The starting design was a 64-residue minibinder against an amino acid-binding protein from Oscillospiraceae.

Target: MTVTQLSIFVENQPGRLAAVTRTLGEAGVDIQALSIADTSEFGVLRLIVNATDLAAQVLRDAGYRVTLTKVLAVSVGNTPGGLAKALTALGEEVMVEYCYAFIGRDPRSAYVILRVDDNAKAEALLRPAGFAVLGADDIF

Starting design: DKSANKTFLDSFSKVMKEFGENVDVLYAEVNGRTYVATSSSKGNDESYKKLLKELLKSIVEQYQ

The two are predicted to dock like this:
């Protein structure tokens, strides 16, 4: 079970990130999770949103380069031990390419987004270790 | 529990560093909801913090 992440390629210039969030907000798109990765030339804004197809459409229409990636959404509880335990369960079997966090509307749980090299294998390791792997309907 | 969530977010960078990743985390509450922004970079840490602050500011302004 996966969720869809938007990746938006944004030049490292003032105001570019604000333009993305304004475009999404004006289209009525809610942002659930976000991360930024930077290179010397551009940033990659990673988003989990409530209306992925609409978000991709409005951003592409505004001239942004947008790609879609399947990632895992994992409930890790709201303690540092939960995250560490989840990453340990993946061990050396699965490469974690990146990880970022969000707080759901239920304040008792923290979630992480995991980009991994093998989604099915990661899910098969996480579920027996006691971690919920969530779909879009679970996080919105 | 807001206190437990804050503890988790404040320690996120430390946990990720134990797994070989350098990340920064900022967060803001807007109308009872917590927005979390993370970043990873091989470059200047101050440049990253500036980008994260701009991102969170735009979230606060847009989503109130």
């Amino acid at each position: 079970m996966t969720v869809t992440q938007l990746s938006i390629f944004v030049e490292n210039q003032p105001g570019r990130l604000a333009a993305v969030t304004r475009t999404l907000g004006e289209a009525g798109v809610d942002i659930q999770a976000l991360s930024i990765a930077d290179t010397s030339e551009f940033g990659v804004l990673r988003l989990i949103v409530n209306a992925t197809d609409l978000a991709a459409q409005v951003l592409r229409d505004a001239g942004y380069r947008v790609t879609l990636t399947k990632v895992l959404a994992v409930s890790v509880g709201n303690t540092p031990g939960g995250l560490a335990k989840a990453l340990t369960a993946l061990g050396e079997e699965v490469m974690v390419e990146y990880c970022y966090a969000f707080i759901g509307r239920d304040p008792r749980s923290a979630y992480v987004i995991l980009r991994v090299d093998d989604n099915a294998k990661a899910e098969a390791l996480l579920r027996p270790a006691g971690f919920a792997v969530l779909g879009a309907d679970d996080i919105f | 529990d807001k206190s437990a969530n804050k503890t988790f977010l404040d320690s996120f960078s430390k946990v990720m560093k134990e797994f070989g990743e350098n990340v920064d985390v900022l967060y803001a509450e807007v109308n009872g909801r917590t927005y979390v922004a993370t970043s990873s970079s091989k470059g200047n840490d101050e440049s990253y913090k500036k980008l994260l602050k701009e991102l969170l500011k735009s979230i606060v302004e847009q989503y109130q």

The binder's first helix laid F8, F12, V15 and M16 against a largely hydrophobic target surface around L83 and A101. Its second strand paired with the target's strand at I36, with binder R33 forming a salt bridge to target D30. Its second helix covered target L17, T21 and L34. All structures and outcomes were computed rather than measured, with the effect of each change inferred from the modelled interface.

## Candidate 1

Relative to the starting design, D1N/F12L/L55F lowered predicted affinity. Binder F12 had touched target L83, C99, Y100 and A101, whereas leucine reached only L83, suggesting that the ring was needed to span this patch. Binder F55 lost target L45, while N1 kept the backbone hydrogen bond to target P107.

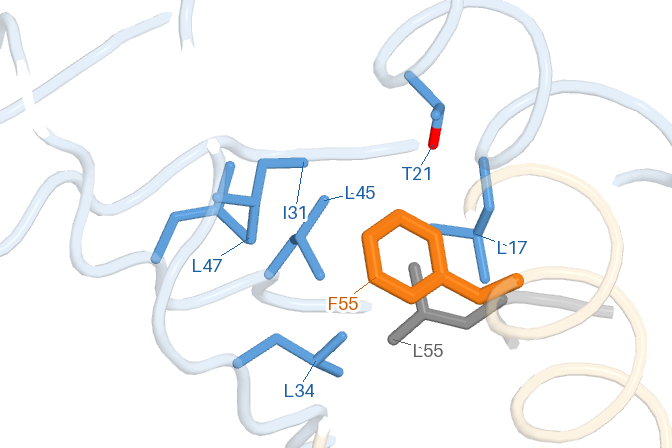
L55F near target L17, L34 and L45, with the old side chain gray, the new one orange and target residues blue. Only one of the repeated predictions is pictured each time, with dashes for its possible hydrogen bonds; the text counts only contacts that most of the models share.

## Candidate 2

Checked in silico, F8H/E21N/L51Y looked like a downgrade. Binder F8 had rested against target V76, N78, L83, A101 and A110. Histidine retained only A110, adding I103 and a hydrogen bond to the target's Y111 backbone, and binder Y51 bonded to the target's N12 backbone. These polar gains probably did not repay the lost hydrophobic packing.

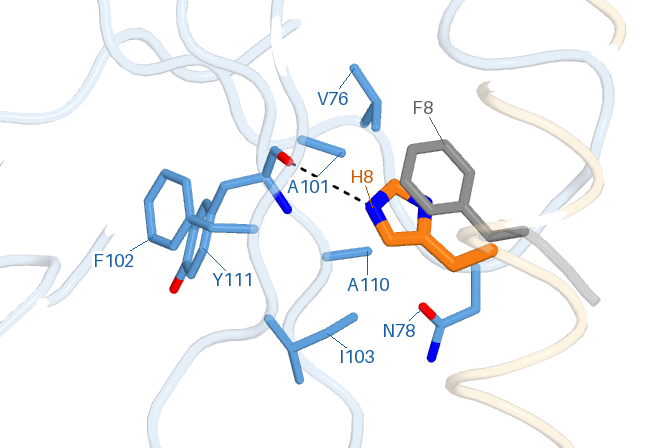
F8H among target V76, I103, A110 and Y111.

## Candidate 3

E21D/R33F/Y35I/A37D appeared strongly detrimental to predicted binding, and the binder could not be placed reliably. Phenylalanine could not reproduce binder R33's salt bridge to target D30, and binder D37 put a charge where alanine had met target L34. Either might have contributed.

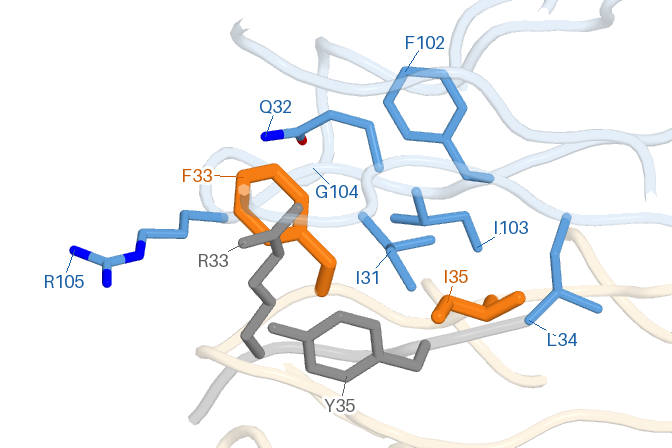
R33F and Y35I near target I31, Q32 and L34.

## Candidate 4

A4R/F19Y/L52F/E54R neither raised nor lowered predicted affinity appreciably. Binder Y19 kept target L87 and exchanged A84 for V96, and R4 touched target N78 as alanine had. Binder positions 52 and 54 only grazed the target before and after, which may explain the tolerance.

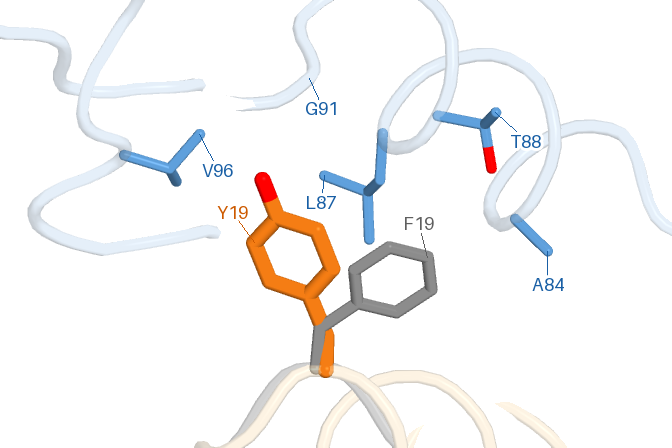
F19Y beside target A84, L87 and V96.

## Candidate 5

In silico, F8L/M16G/R33N/I59V looked like a large downgrade, leaving the binding mode uncertain. It removed the binder's F8 ring, the M16 side chain that had met target L87 and C99, and the charge of R33. These losses could not be separated.

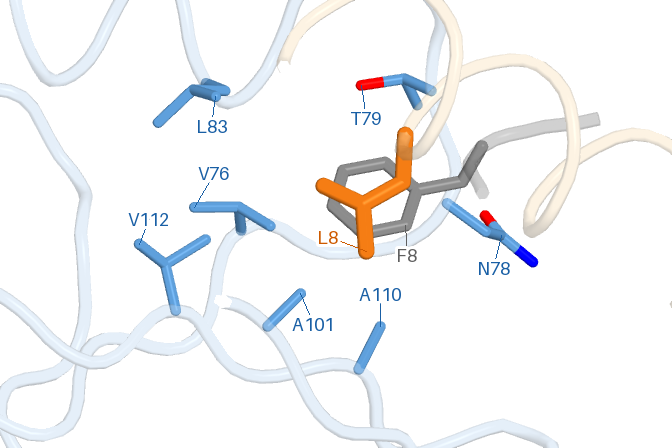
F8L among target V76, L83 and A110.

## Candidate 6

F19H/T38D/S40A appeared detrimental to modelled binding. Strand pairing with target I36 survived, and the binder's new D38 added a hydrogen bond to the target's A101 backbone. Partly burying a carboxylate beside target Y100 may have cost more than that bond returned. Binder H19 also lost target A84.

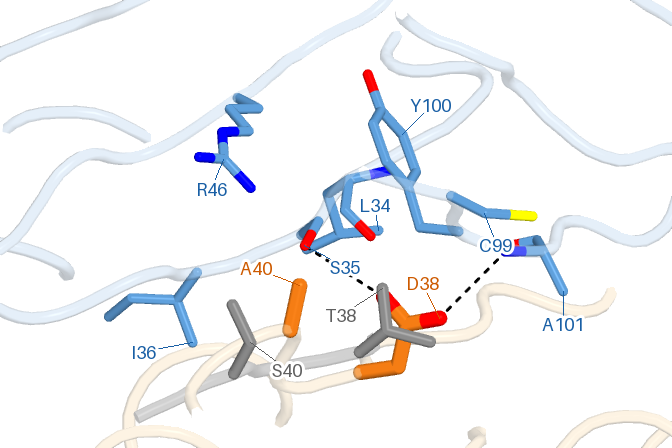
T38D and S40A near target I36, Y100 and A101.

## Candidate 7

D1Y/S11F/V15Y/L51W sharply lowered predicted affinity, and no dependable complex emerged. Large aromatics replaced binder S11, V15 and L51, which had sat against target P80, L83 and L17, respectively, so crowding was a plausible cause.

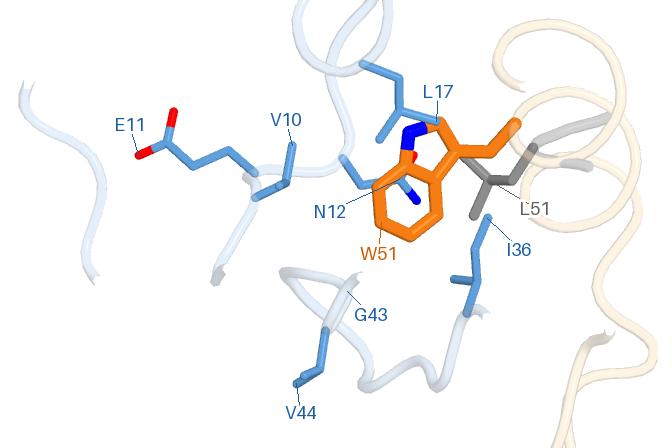
L51W near target N12, L17 and I36.

## Candidate 8

By computation, T7A/T38I/Y48L looked like an upgrade and became the best design so far. Binder I38 preserved the strand's hydrogen bonds and extended its packing from target Y100 to A101, while L48 added target I36 to its contact with D38. Nonpolar side chains may have suited these partly hydrophobic surfaces. At binder position 7, only a marginal contact with target P80 disappeared.

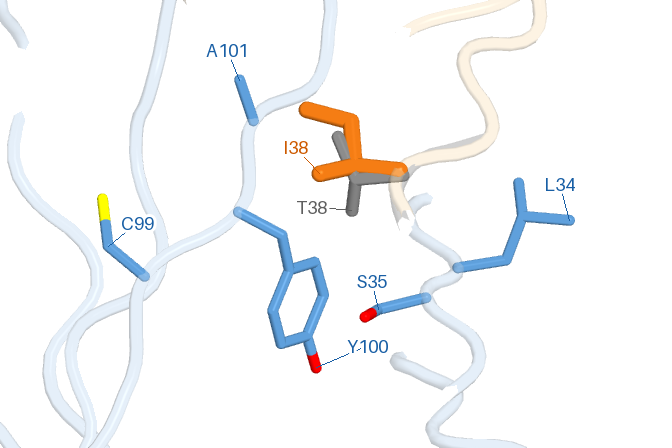
T38I beside target S35, Y100 and A101.

## Candidate 9

V15T/A37V/S39V/Q62T appeared beneficial to predicted binding and was also carried forward. Binder V37 reached target I36 as well as L34, and β-branched valines generally favor strands, which might have helped pairing. Binder T15 kept valine's contacts with target L83 and A84, whereas T62 drew back from target R22 and G25. No single swap could be credited.

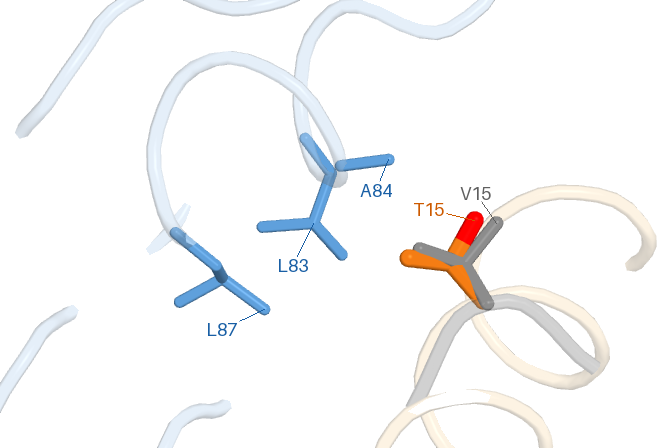
V15T beside target L83, A84 and L87.

## Candidate 10

Against the best design so far, L51N/K57E/Y63F left predicted affinity about level. Binder F63 kept target I31 but lost G25, D30 and tyrosine's hydrogen bond to the V29 backbone, suggesting that this bond was dispensable. Binder N51 only brushed the target, and position 57 remained free of lasting contacts.

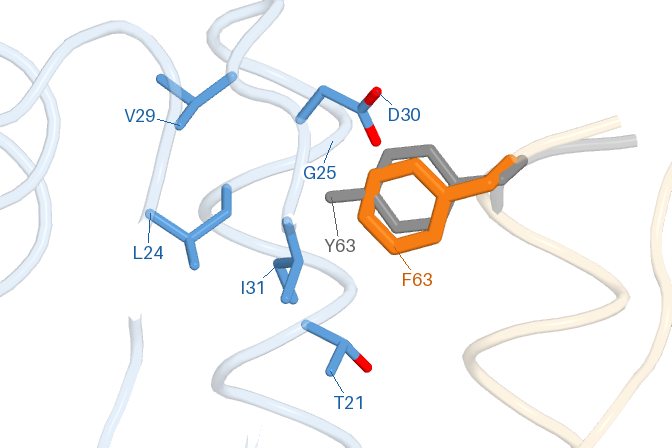
Y63F near target G25, V29 and I31.

## Candidate 11

Checked in silico, F8R/R33K/L55E/Y63V looked like a severe downgrade, with no trustworthy placement. Charges replaced binder F8, previously against target V76, A101, I103 and A110, and binder L55, previously against target L17. Burying them would probably be costly, although the other swaps may also have mattered.

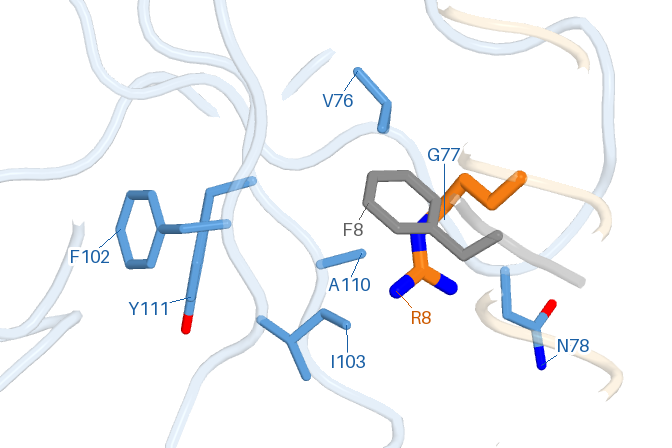
F8R among target V76, I103 and A110.

## Candidate 12

F8M/F12S/M16V/E54R appeared highly detrimental to modelled binding, and the complex was again poorly defined. The binder lost both rings from its first helix, and serine presumably could not cover target L83, Y100 and V112 as F12 had.

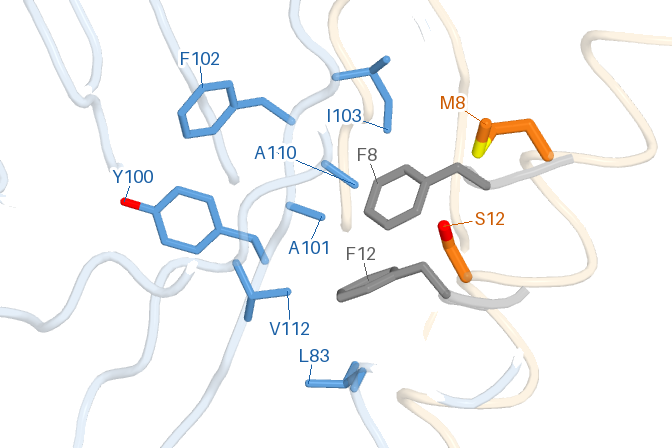
F8M and F12S near target L83, A101 and V112.

## Candidate 13

F8I/T34Y/V39W/S41Y greatly lowered predicted affinity. Binder I8 touched target N78 and A110 but gave up V76, A101 and I103, consistent with an underfilled site. Binder W39 lay more closely against target I36, while Y34 and Y41 found no new partners.

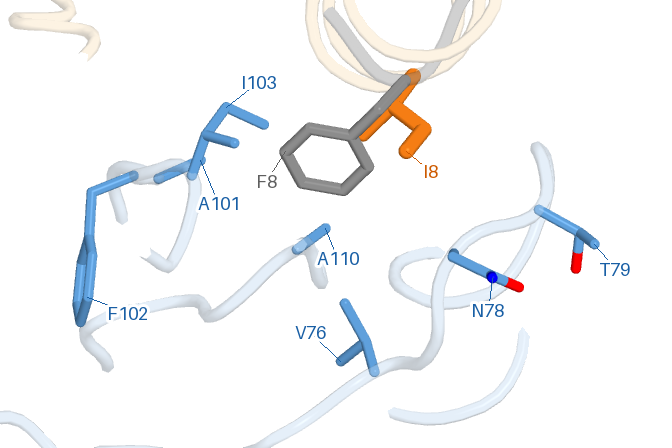
I8 from the F8I swap among target V76, N78, A101 and A110.

## Candidate 14

In silico, A4R/F19R/L51K looked like a downgrade. Binder R4 gained target N78 and R108, R19 kept target L87 but lost A84, and K51 hydrogen-bonded to target N12 and touched L17. Elsewhere, binder F12 lost target V112. These mixed changes did not clearly explain the decline.

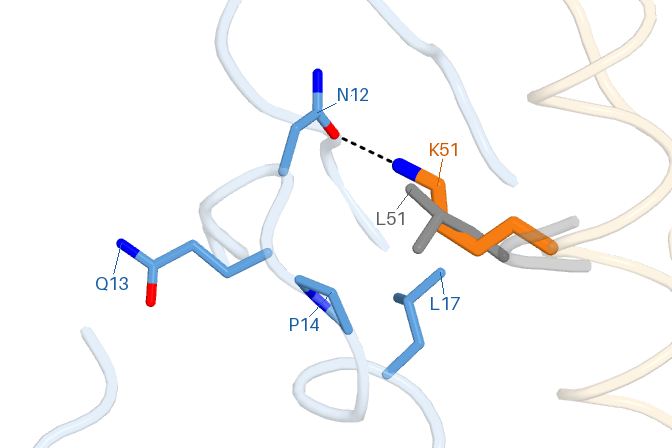
L51K near target N12 and L17.

## Candidate 15

A4R/G43K/L52G/S58A appeared beneficial to predicted binding and became the best design so far. Binder K43 reached target D38 from a previously detached loop position, and binder S41 gained a hydrogen bond to the same aspartate, so charge complementarity may have helped. Binder A58 traded hydrogen bonds for close contact with target A18 and T21, while R4 and G52 made little or no contact.

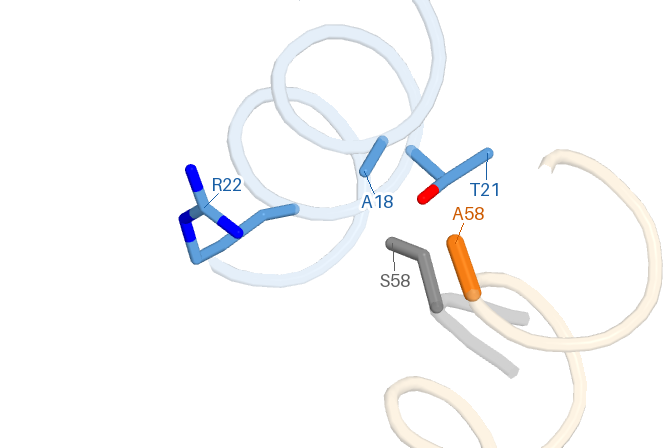
S58A beside target A18, T21 and R22.

## Candidate 16

F19R/I38L/L48F raised predicted affinity and was retained. Binder L38 stayed against target S35 and Y100 but kept only the backbone bond to I36. Binder F48 kept only target D38, and R19 only L87. These losses did not explain the gain, although binder F8 added target N78 and T79. F19R had also appeared in a weaker candidate, so its own effect was unresolved.

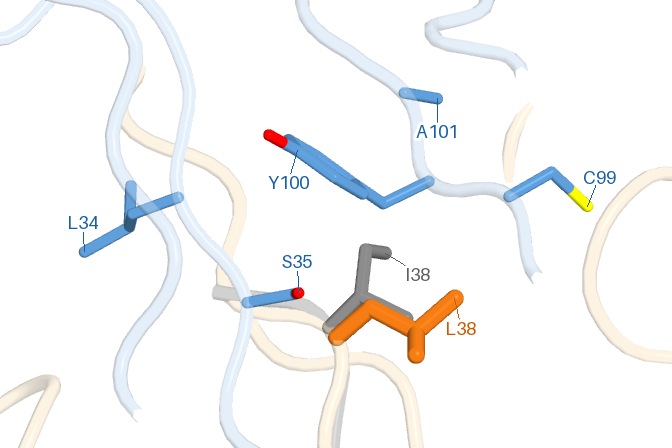
I38L beside target S35, Y100 and A101.

## The final design and the target's preferences

Candidate 16 was the best overall, with a confidently modelled interface and much stronger predicted binding than the start.

Final design: DKSRNKAFLDSFSKTMKERGENVDVLYAEVNGRTYVVLVSSKKNDESFKKLGKELLKAIVETYQ

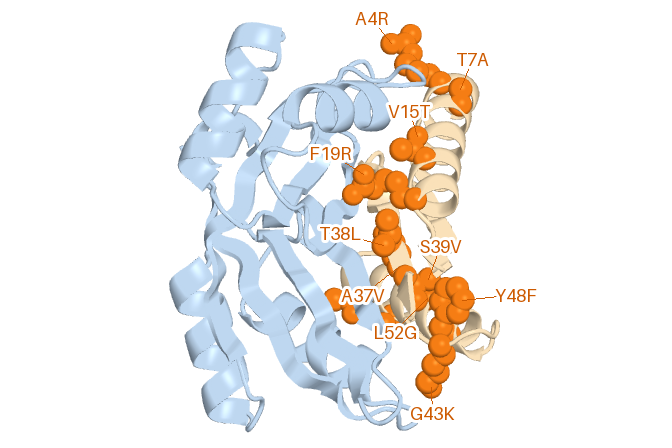
The final complex, with the target pale blue, the binder pale orange and side chains that differ from the start as orange spheres.

Although no swap was tested alone, the predictions favored phenylalanine at binder positions 8 and 12, covering the target surface around V76, L83, A101 and V112, with M16 alongside. They favored R33 opposite target D30, strand pairing at target I36 with isoleucine or leucine at binder position 38, and L55 against target L34 and L45. Around target D38, they favored hydrogen bonding and positive charge, as supplied by binder S41 and K43, which formed a salt bridge in the final model. Binder positions 4 and 19 accepted arginine.

The predictions argued against replacing binder F8, F12, R33 or L55, introducing acids at binder positions 37 and 38, or crowding positions 11, 15 and 51 with large aromatics.